# Nanobody substitutions against a Burkholderiales RND transporter

The target is an RND transporter from Burkholderiales, possibly a single domain of it.

Target sequence: MGNMESGEMGKMDHGAMGQQSSSMIPGEVKKIQKDTGKITLKHGPMKDLNMPAMTMVFRVKDPAMLSNIKVGDQVNFMAEKANGALVVTAIEVAK

Starting nanobody, numbered sequentially like the target: QVQLVESGGGLVRPGGSLRLSCAASGSSFRFYNMGWYRQAPGKQRELVARIDFSGDTTYADSVKGRFTISRDNAKNAVYLQMNSLKPEDTAVYYCNAWDLRDPDKEYWGQGTQVTVSS

The predicted pose of the binder on its target:
Amino acid sequence: MGNMESGEMGKMDHGAMGQQSSSMIPGEVKKIQKDTGKITLKHGPMKDLNMPAMTMVFRVKDPAMLSNIKVGDQVNFMAEKANGALVVTAIEVAK
Amino acid sequence: QVQLVESGGGLVRPGGSLRLSCAASGSSFRFYNMGWYRQAPGKQRELVARIDFSGDTTYADSVKGRFTISRDNAKNAVYLQMNSLKPEDTAVYYCNAWDLRDPDKEYWGQGTQVTVSS
Repeated sequence: MGNMESGEMGKMDHGAMGQQSSSMIPGEVKKIQKDTGKITLKHGPMKDLNMPAMTMVFRVKDPAMLSNIKVGDQVNFMAEKANGALVVTAIEVAK
Repeated sequence: QVQLVESGGGLVRPGGSLRLSCAASGSSFRFYNMGWYRQAPGKQRELVARIDFSGDTTYADSVKGRFTISRDNAKNAVYLQMNSLKPEDTAVYYCNAWDLRDPDKEYWGQGTQVTVSS
């Protein structure tokens, strides 16, 4: 009961890493905070994370990801949940 | 603004149970990561349990198997079921929330006293 089906319990034993998007999500860059590793995105729906389209602040996994991105850019990105926070794991400027 | 109001604290014998409740104001509860912290006199505030916006939970080692955190998004509430209470669980228990959409905004309740004593 507490240690139910190995497959299900094994997934629950992944530590703090929970969910991540399985595909790139479209977004528009609204703000960049390079010094704190944050980016504000007006993003499309993130169904794998049960998030509707909205504007929110993300942390970035690697601040270097922000080097070639500017406010106003249209981007495609991936994000994962870590300890309740959303973290951008990949981001690229869209055509 | 979010206001958090705790209830359910009290005096209980070792081995007993209590259920803490935290009511949150506002309309965006589904996006809040919620938690319970506690602080005993002369000690630092410590995490007891967290439940994030997606329902994933984390517990301090000292309470695993005895405490259960849960949430009810329809009622804007988070709960802490505390079983098999020990004197070392005596503390003021605080409800905590932070908005996943704006991680710089964190909110605390005023606390509820839990005393485990014979």

All structures and changes in binding described here are computed predictions, and none has been checked by experiment.

## Trial 1: W98V and R101Q

In the binder's CDR3, Trp98 rests on target Gly84 and Ala85. Arg101 lies against target Met54 and Met56 and forms a backbone-to-backbone hydrogen bond with Val57.

The pair is predicted to improve binding and becomes the reference. Val98 makes no steady contact, while Gln101 keeps the methionine packing and now hydrogen-bonds to the backbone of target Thr55. Binder Phe53 gains packing on target Leu86 and Ser54 on Lys81, while binder Asn33 stops packing on Gly84 and Leu100 leaves Leu86. A neutral amide may suit this methionine-rich strand better than a charge, but the two effects cannot be separated.

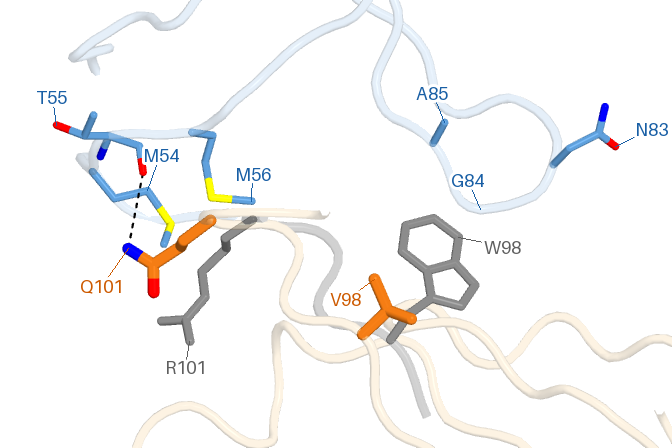
W98V and R101Q near target Met54, Thr55, Met56, Gly84 and Ala85, with old side chains gray, new ones orange and target residues blue. The close-ups each come from a single predicted structure, whose polar contacts are dashed; the text counts only contacts that most of the models share.

## Trial 2: L100F

Leu100 in CDR3 now packs against target Met56. With phenylalanine here, predicted affinity is much lower, and no reliable binding pose emerges. Both residues are hydrophobic, so the broad, rigid ring is probably a problem of shape. Leu100 stays.

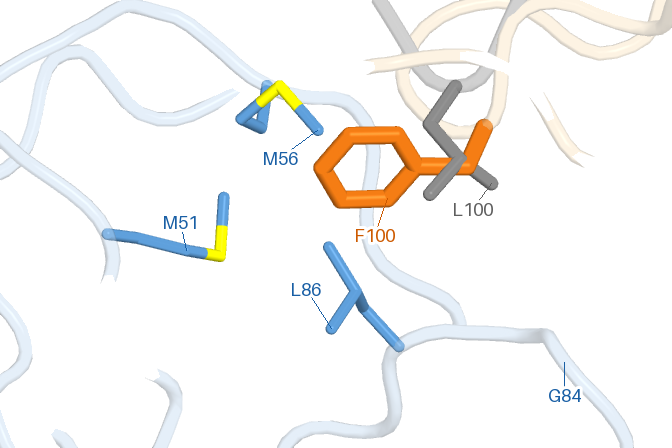
L100F laid onto the reference pose, near target Met51, Met56, Gly84 and Leu86.

## Trial 3: D56S

Binder Asp56, in CDR2, forms a salt bridge with target Lys81. The serine variant scores below the reference and is dropped. Ser56 still hydrogen-bonds to the lysine, which suggests that the negative charge supplies something a neutral hydroxyl cannot.

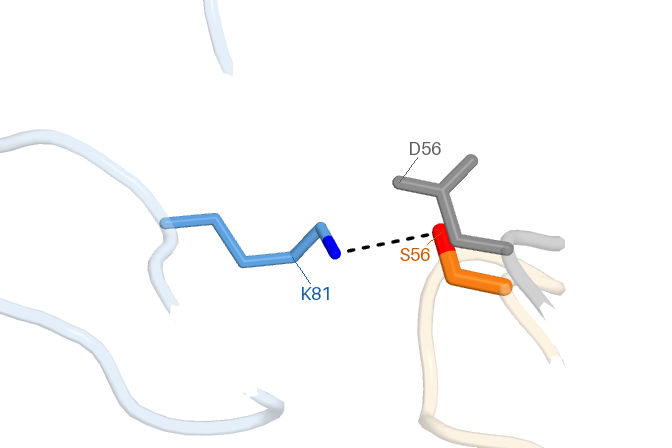
D56S beside target Lys81.

## Trial 4: F31W and D104Q

Phe31 in CDR1 sits against target Met51, Pro52 and Met54, and Asp104 in CDR3 pairs with target Lys38. Together the substitutions are predicted to be strongly deleterious and are discarded. The model cannot place the binder with confidence. Tryptophan may crowd the hydrophobic patch, and glutamine cannot form a salt bridge, so either could be responsible.

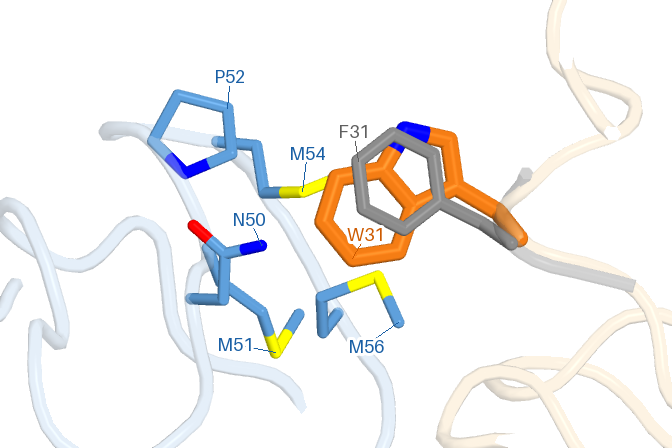
F31W laid onto the reference pose, near target Asn50, Met51, Pro52, Met54 and Met56.

## Trial 5: R30T

Arg30 in CDR1 hydrogen-bonds to the backbone of Asn50 in a target loop. Threonine is expected to help, and this variant becomes the reference.

Thr30 has no lasting contact with the target, but binder Leu100 gains a backbone-to-backbone hydrogen bond with target Val57. The arginine's bond may not have repaid the cost of ordering a long, charged side chain, and its removal may let CDR3 settle against the strand.

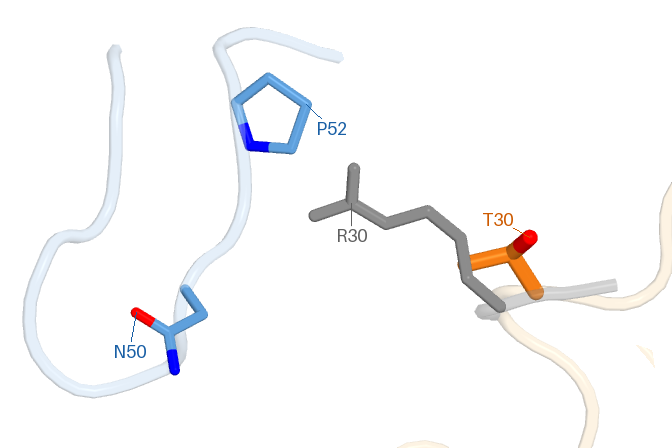
R30T near target Asn50 and Pro52.

## Trial 6: D104I

The binder's Asp104, salt-bridged to target Lys38, is replaced on its own. Isoleucine is predicted to impair binding severely, and the complex has no dependable pose. A hydrocarbon side chain cannot balance the lysine's charge, so the salt bridge is probably an important anchor. Asp104 is retained.

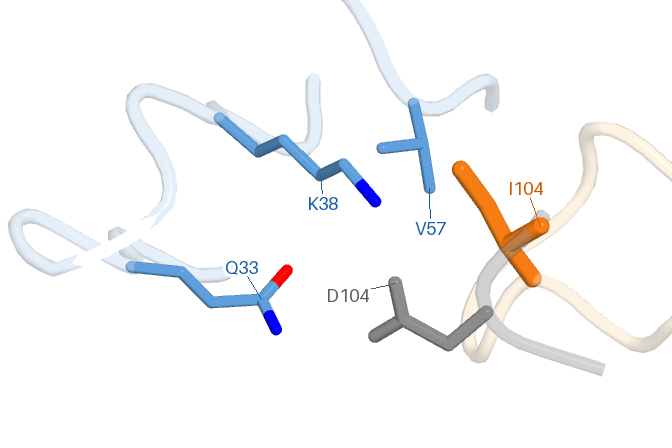
D104I laid onto the reference pose, near target Gln33, Lys38 and Val57.

## Trial 7: T30R and K105R

Neither Thr30 in CDR1 nor Lys105 in CDR3 steadily touches the target. Predicted affinity is lower with arginine at both positions, so the reference stands.

Arg30 recovers its bond to the backbone of target Asn50, Arg105 finds no regular partner, and binder Phe53 loses its packing on target Met51. The result agrees with trial 5 in disfavoring Arg30, although K105R may contribute.

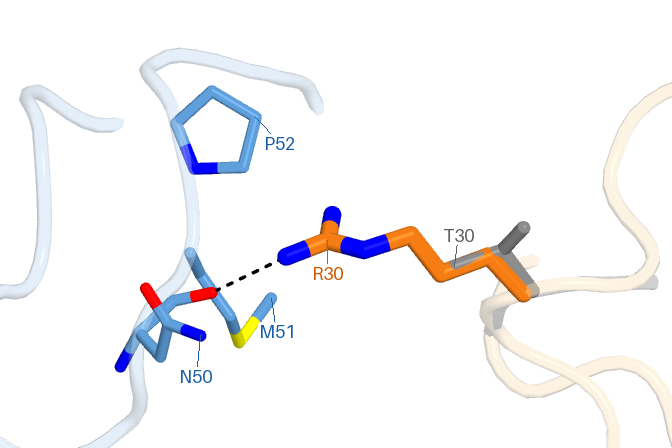
T30R near target Asn50, Met51 and Pro52.

## Trial 8: S54T and E106D

Binder Ser54 in CDR2 both hydrogen-bonds to and packs against target Lys81, whereas Glu106 in CDR3 has no stable target contact. The double variant scores above the reference and replaces it.

Thr54 makes the same contacts as serine, and Asp106 remains unengaged, so the contacts do not explain the gain. Threonine's methyl group might steady the loop beside the lysine, but neither substitution is tested alone.

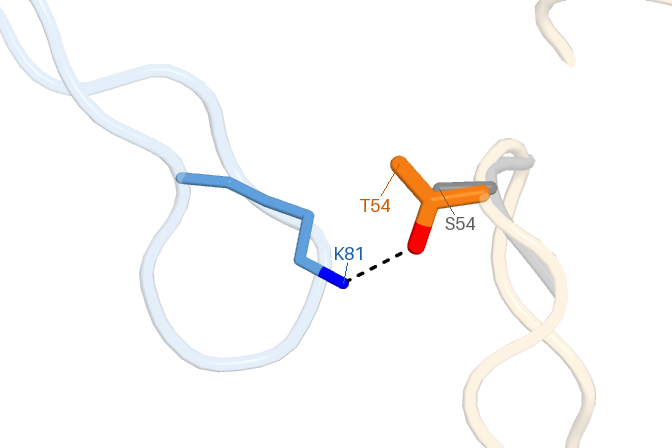
S54T beside target Lys81.

## Trial 9: L100Q and D104E

Binder Leu100 packs on target Met56 and pairs its backbone with Val57. Asp104 now hydrogen-bonds to target Gln33 as well as bridging to Lys38.

This combination is expected to hurt badly and is not kept. No convincing pose is found. Glutamine brings a polar group to a hydrophobic contact, and glutamate, though still acidic, may be too long for the geometry at Lys38. Their shares of the loss are unknown.

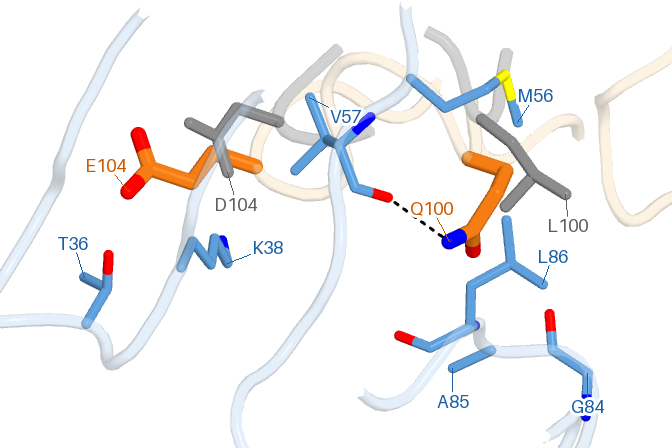
L100Q and D104E near target Lys38, Met56, Val57 and Leu86.

## Trial 10: F53W

Phe53 in CDR2 packs against target Met51, Lys81 and Leu86. Tryptophan is predicted to be deleterious, and Phe53 stays.

Trp53 keeps those contacts, reaches target Gly84 and hydrogen-bonds to the backbone of Leu49. However, binder Asn33 loses the packing on Gly84 that it has regained in the reference. The larger ring may displace its neighbor, offsetting whatever its own added contacts provide.

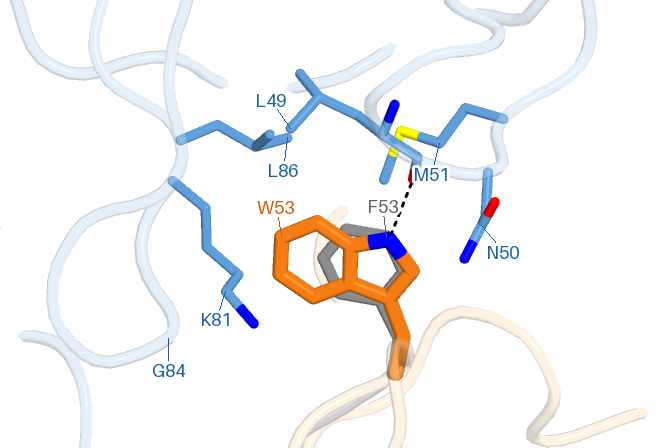
F53W near target Leu49, Met51, Lys81, Gly84 and Leu86, with the reference binder laid onto the new pose.

## Trial 11: P103R

Pro103 in CDR3 rests against target Val57. The arginine variant scores far below the reference and is set aside.

Arg103 only grazes the valine. Binder Gln101 trades its bond to the backbone of target Thr55 for a backbone pairing with Val57, and binder Asn33 no longer packs on Gly84. Proline probably provides both a compact nonpolar contact and a constraint on the shape of CDR3.

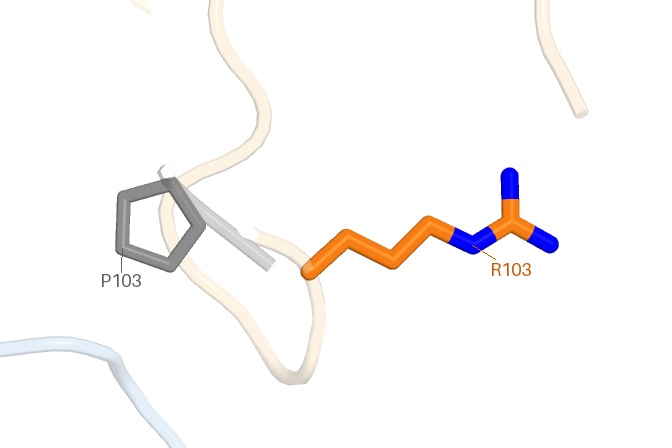
P103R with the reference binder laid onto the new pose, and no target residue close enough to be drawn.

## Trial 12: F31Y and L100D

Binder Phe31 covers target Met51, Pro52 and Met54, while Leu100 packs on Met56 and bonds to the backbone of Val57. The pair is predicted to impair binding and is not carried forward.

The binder adopts a different pose, in which Tyr31 has no steady contact. Asp100 keeps the backbone bond and packs on Val57 instead of Met56. Added polarity plausibly suits the methionine surface poorly, though the changed pose makes it hard to judge either substitution.

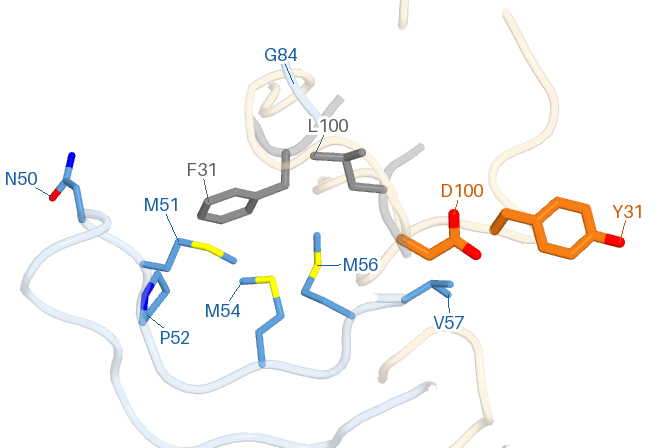
F31Y and L100D near target Met51, Pro52, Met54, Met56 and Val57.

## Trial 13: D52K and D102L

Asp52 in CDR2 lies against target Lys81 and Gly84 and forms a salt bridge with the lysine. Asp102 in CDR3 just brushes target Val57.

Predicted affinity is far lower, with no trustworthy pose, and both aspartates are kept. Placing a positive charge beside Lys81 is the likelier cause, but an effect of Leu102 on the loop cannot be excluded.

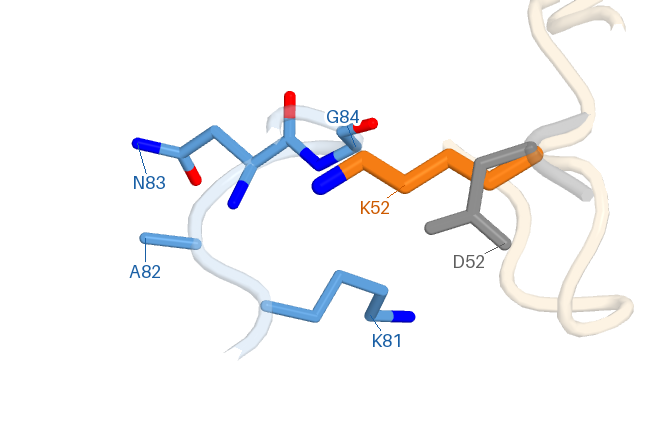
D52K laid onto the reference pose, near target Lys81, Ala82, Asn83 and Gly84.

## Trial 14: D52Y and D104I

Binder Asp52 pairs with target Lys81, and Asp104 engages target Lys38 and Gln33. Replacing both is predicted to be highly deleterious. The binder's placement becomes uncertain, and the reference is unchanged. Both positions lose the charge that complements a lysine, but D104I alone had a similar effect in trial 6, so little is learned about Tyr52.

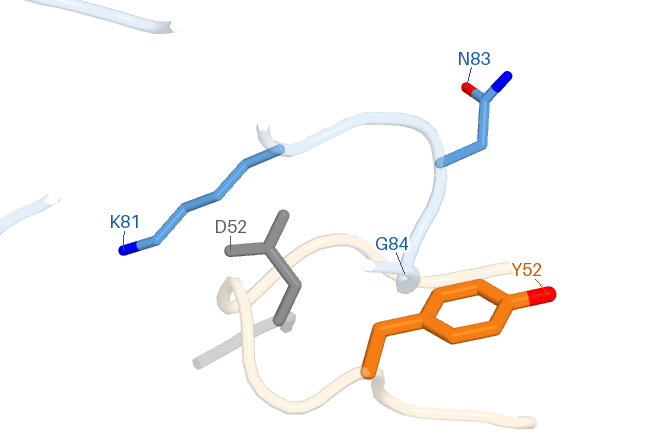
D52Y near target Lys81, Asn83 and Gly84.

## Trial 15: L100F

This substitution recurs in a reference that now carries Thr30, Thr54 and Asp106, with Leu100 packed on target Met56 and backbone-bonded to Val57. It scores far below the reference and again yields no reliable pose. The repeat supports the inference that an aromatic ring fits poorly here, and leucine remains.

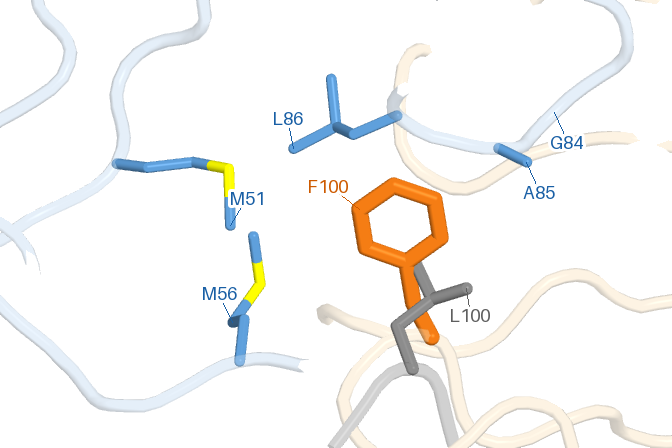
L100F near target Met51, Met56, Gly84, Ala85 and Leu86.

## Trial 16: Y32L and D106E

Tyr32 in CDR1 and Asp106 in CDR3 both lack steady target contacts. Changing them is expected to hurt, so neither substitution is kept. Leu32 and Glu106 are equally unengaged, leaving the loss unexplained by contacts. An indirect effect on loop shape is possible.

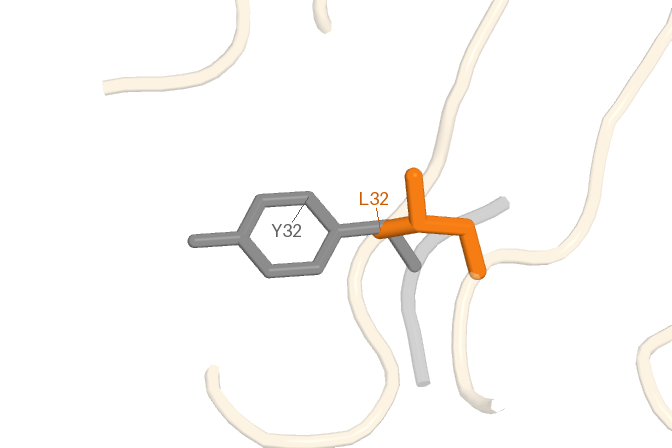
Y32L, with no target residue close enough to be drawn.

## Trial 17: N33T and D56N

Asn33 in CDR1 packs on target Gly84 and hydrogen-bonds to its backbone, while binder Asp56 bridges to target Lys81. The substitutions are predicted to impair binding greatly, give no credible pose and are dropped.

Asn56 lacks the charge that appeared useful in trial 3, and the shorter Thr33 may not reach the glycine backbone. The loss exceeds that of D56S, which hints at a role for Asn33 without isolating it.

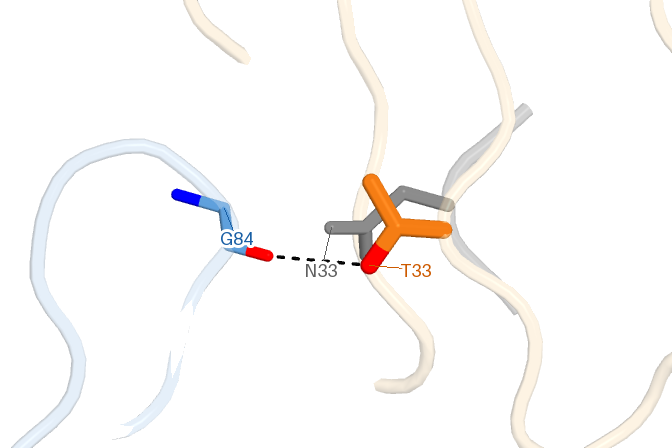
N33T beside target Gly84.

## Trial 18: F53V and T54S

In CDR2, Phe53 contacts target Met51, Lys81 and Leu86, and Thr54 packs against and hydrogen-bonds to Lys81. Predicted affinity is much lower for this variant, which has no well-defined pose and is discarded.

Serine made the same contacts as threonine in earlier references, so suspicion falls mainly on Val53. It is probably too small to span the surface that phenylalanine covers.

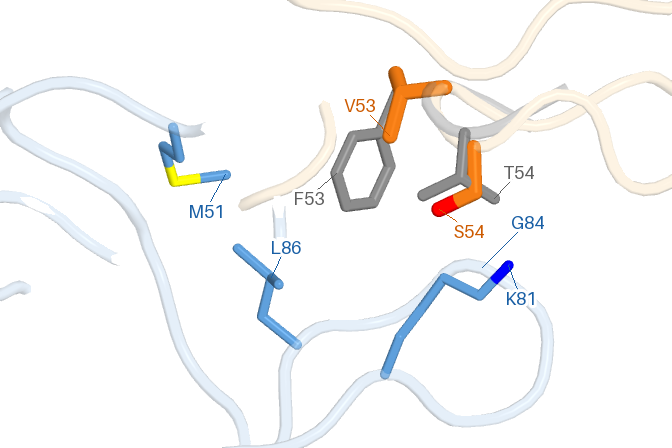
F53V and T54S laid onto the reference pose, near target Met51, Lys81, Gly84 and Leu86.

## Trial 19: T30R and Y32L

Thr30 and Tyr32, both in CDR1, have no persistent contact with the target. The variant scores below the reference and is not adopted.

Arg30 again bonds to the backbone of target Asn50, Leu32 stays unengaged, and binder Phe31 loses its packing on target Pro52. As in trial 7, the return of arginine coincides with a lost aromatic contact, suggesting that it shifts the binder unfavorably. Leu32 may add to the loss.

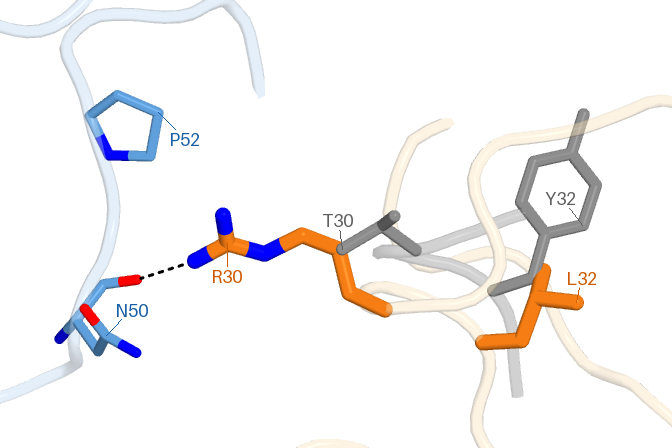
T30R and Y32L near target Asn50 and Pro52.

## The final design and what the predictions favor

The best design is the reference from trial 8, carrying R30T, S54T, W98V, R101Q and E106D. It scores far above the starting nanobody, and its predicted interface is moderately confident.

Final sequence: QVQLVESGGGLVRPGGSLRLSCAASGSSFTFYNMGWYRQAPGKQRELVARIDFTGDTTYADSVKGRFTISRDNAKNAVYLQMNSLKPEDTAVYYCNAVDLQDPDKDYWGQGTQVTVSS

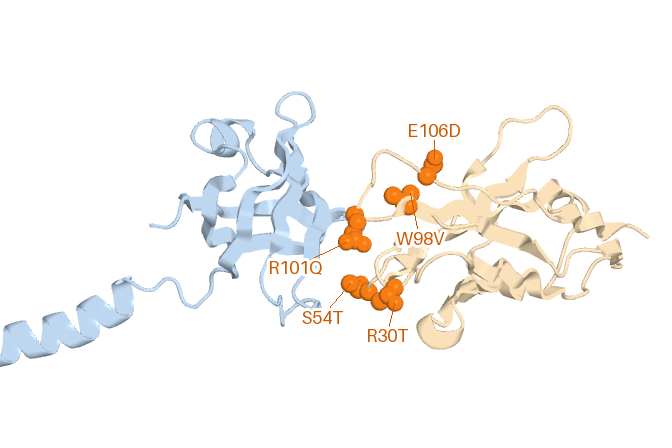
The whole final complex, with the target pale blue, the binder pale orange and side chains that differ from the start as orange spheres.

The predictions favor acidic side chains opposite the target's lysines. Binder Asp104 meets Lys38 and Gln33, while Asp52 and Asp56 meet Lys81, supported by the hydroxyl of Thr54. Single substitutions back the aspartates at 56 and 104, whereas the evidence for Asp52 comes from paired changes. Nearby, binder Asn33 offers an amide to the backbone of target Gly84.

The target's nonpolar surface appears to need closely fitted hydrophobic residues: Phe31 on Met51, Pro52 and Met54, Phe53 on Met51 and Leu86, Leu100 on Met56, and Pro103 on Val57. Along the same strand, the backbone of binder Leu100 pairs with Val57, and neutral Gln101 packs on the methionines while bonding to the backbone of Thr55.

The predictions argue against removing the acidic charges, placing larger rings at binder positions 53 and 100, or replacing Pro103 with arginine. Less directly, they disfavor a small residue at 53 and polar residues at 100. At position 30 they prefer threonine to arginine, even though only arginine bonds to the target, so an added contact is worth having only if the rest of the interface keeps its fit.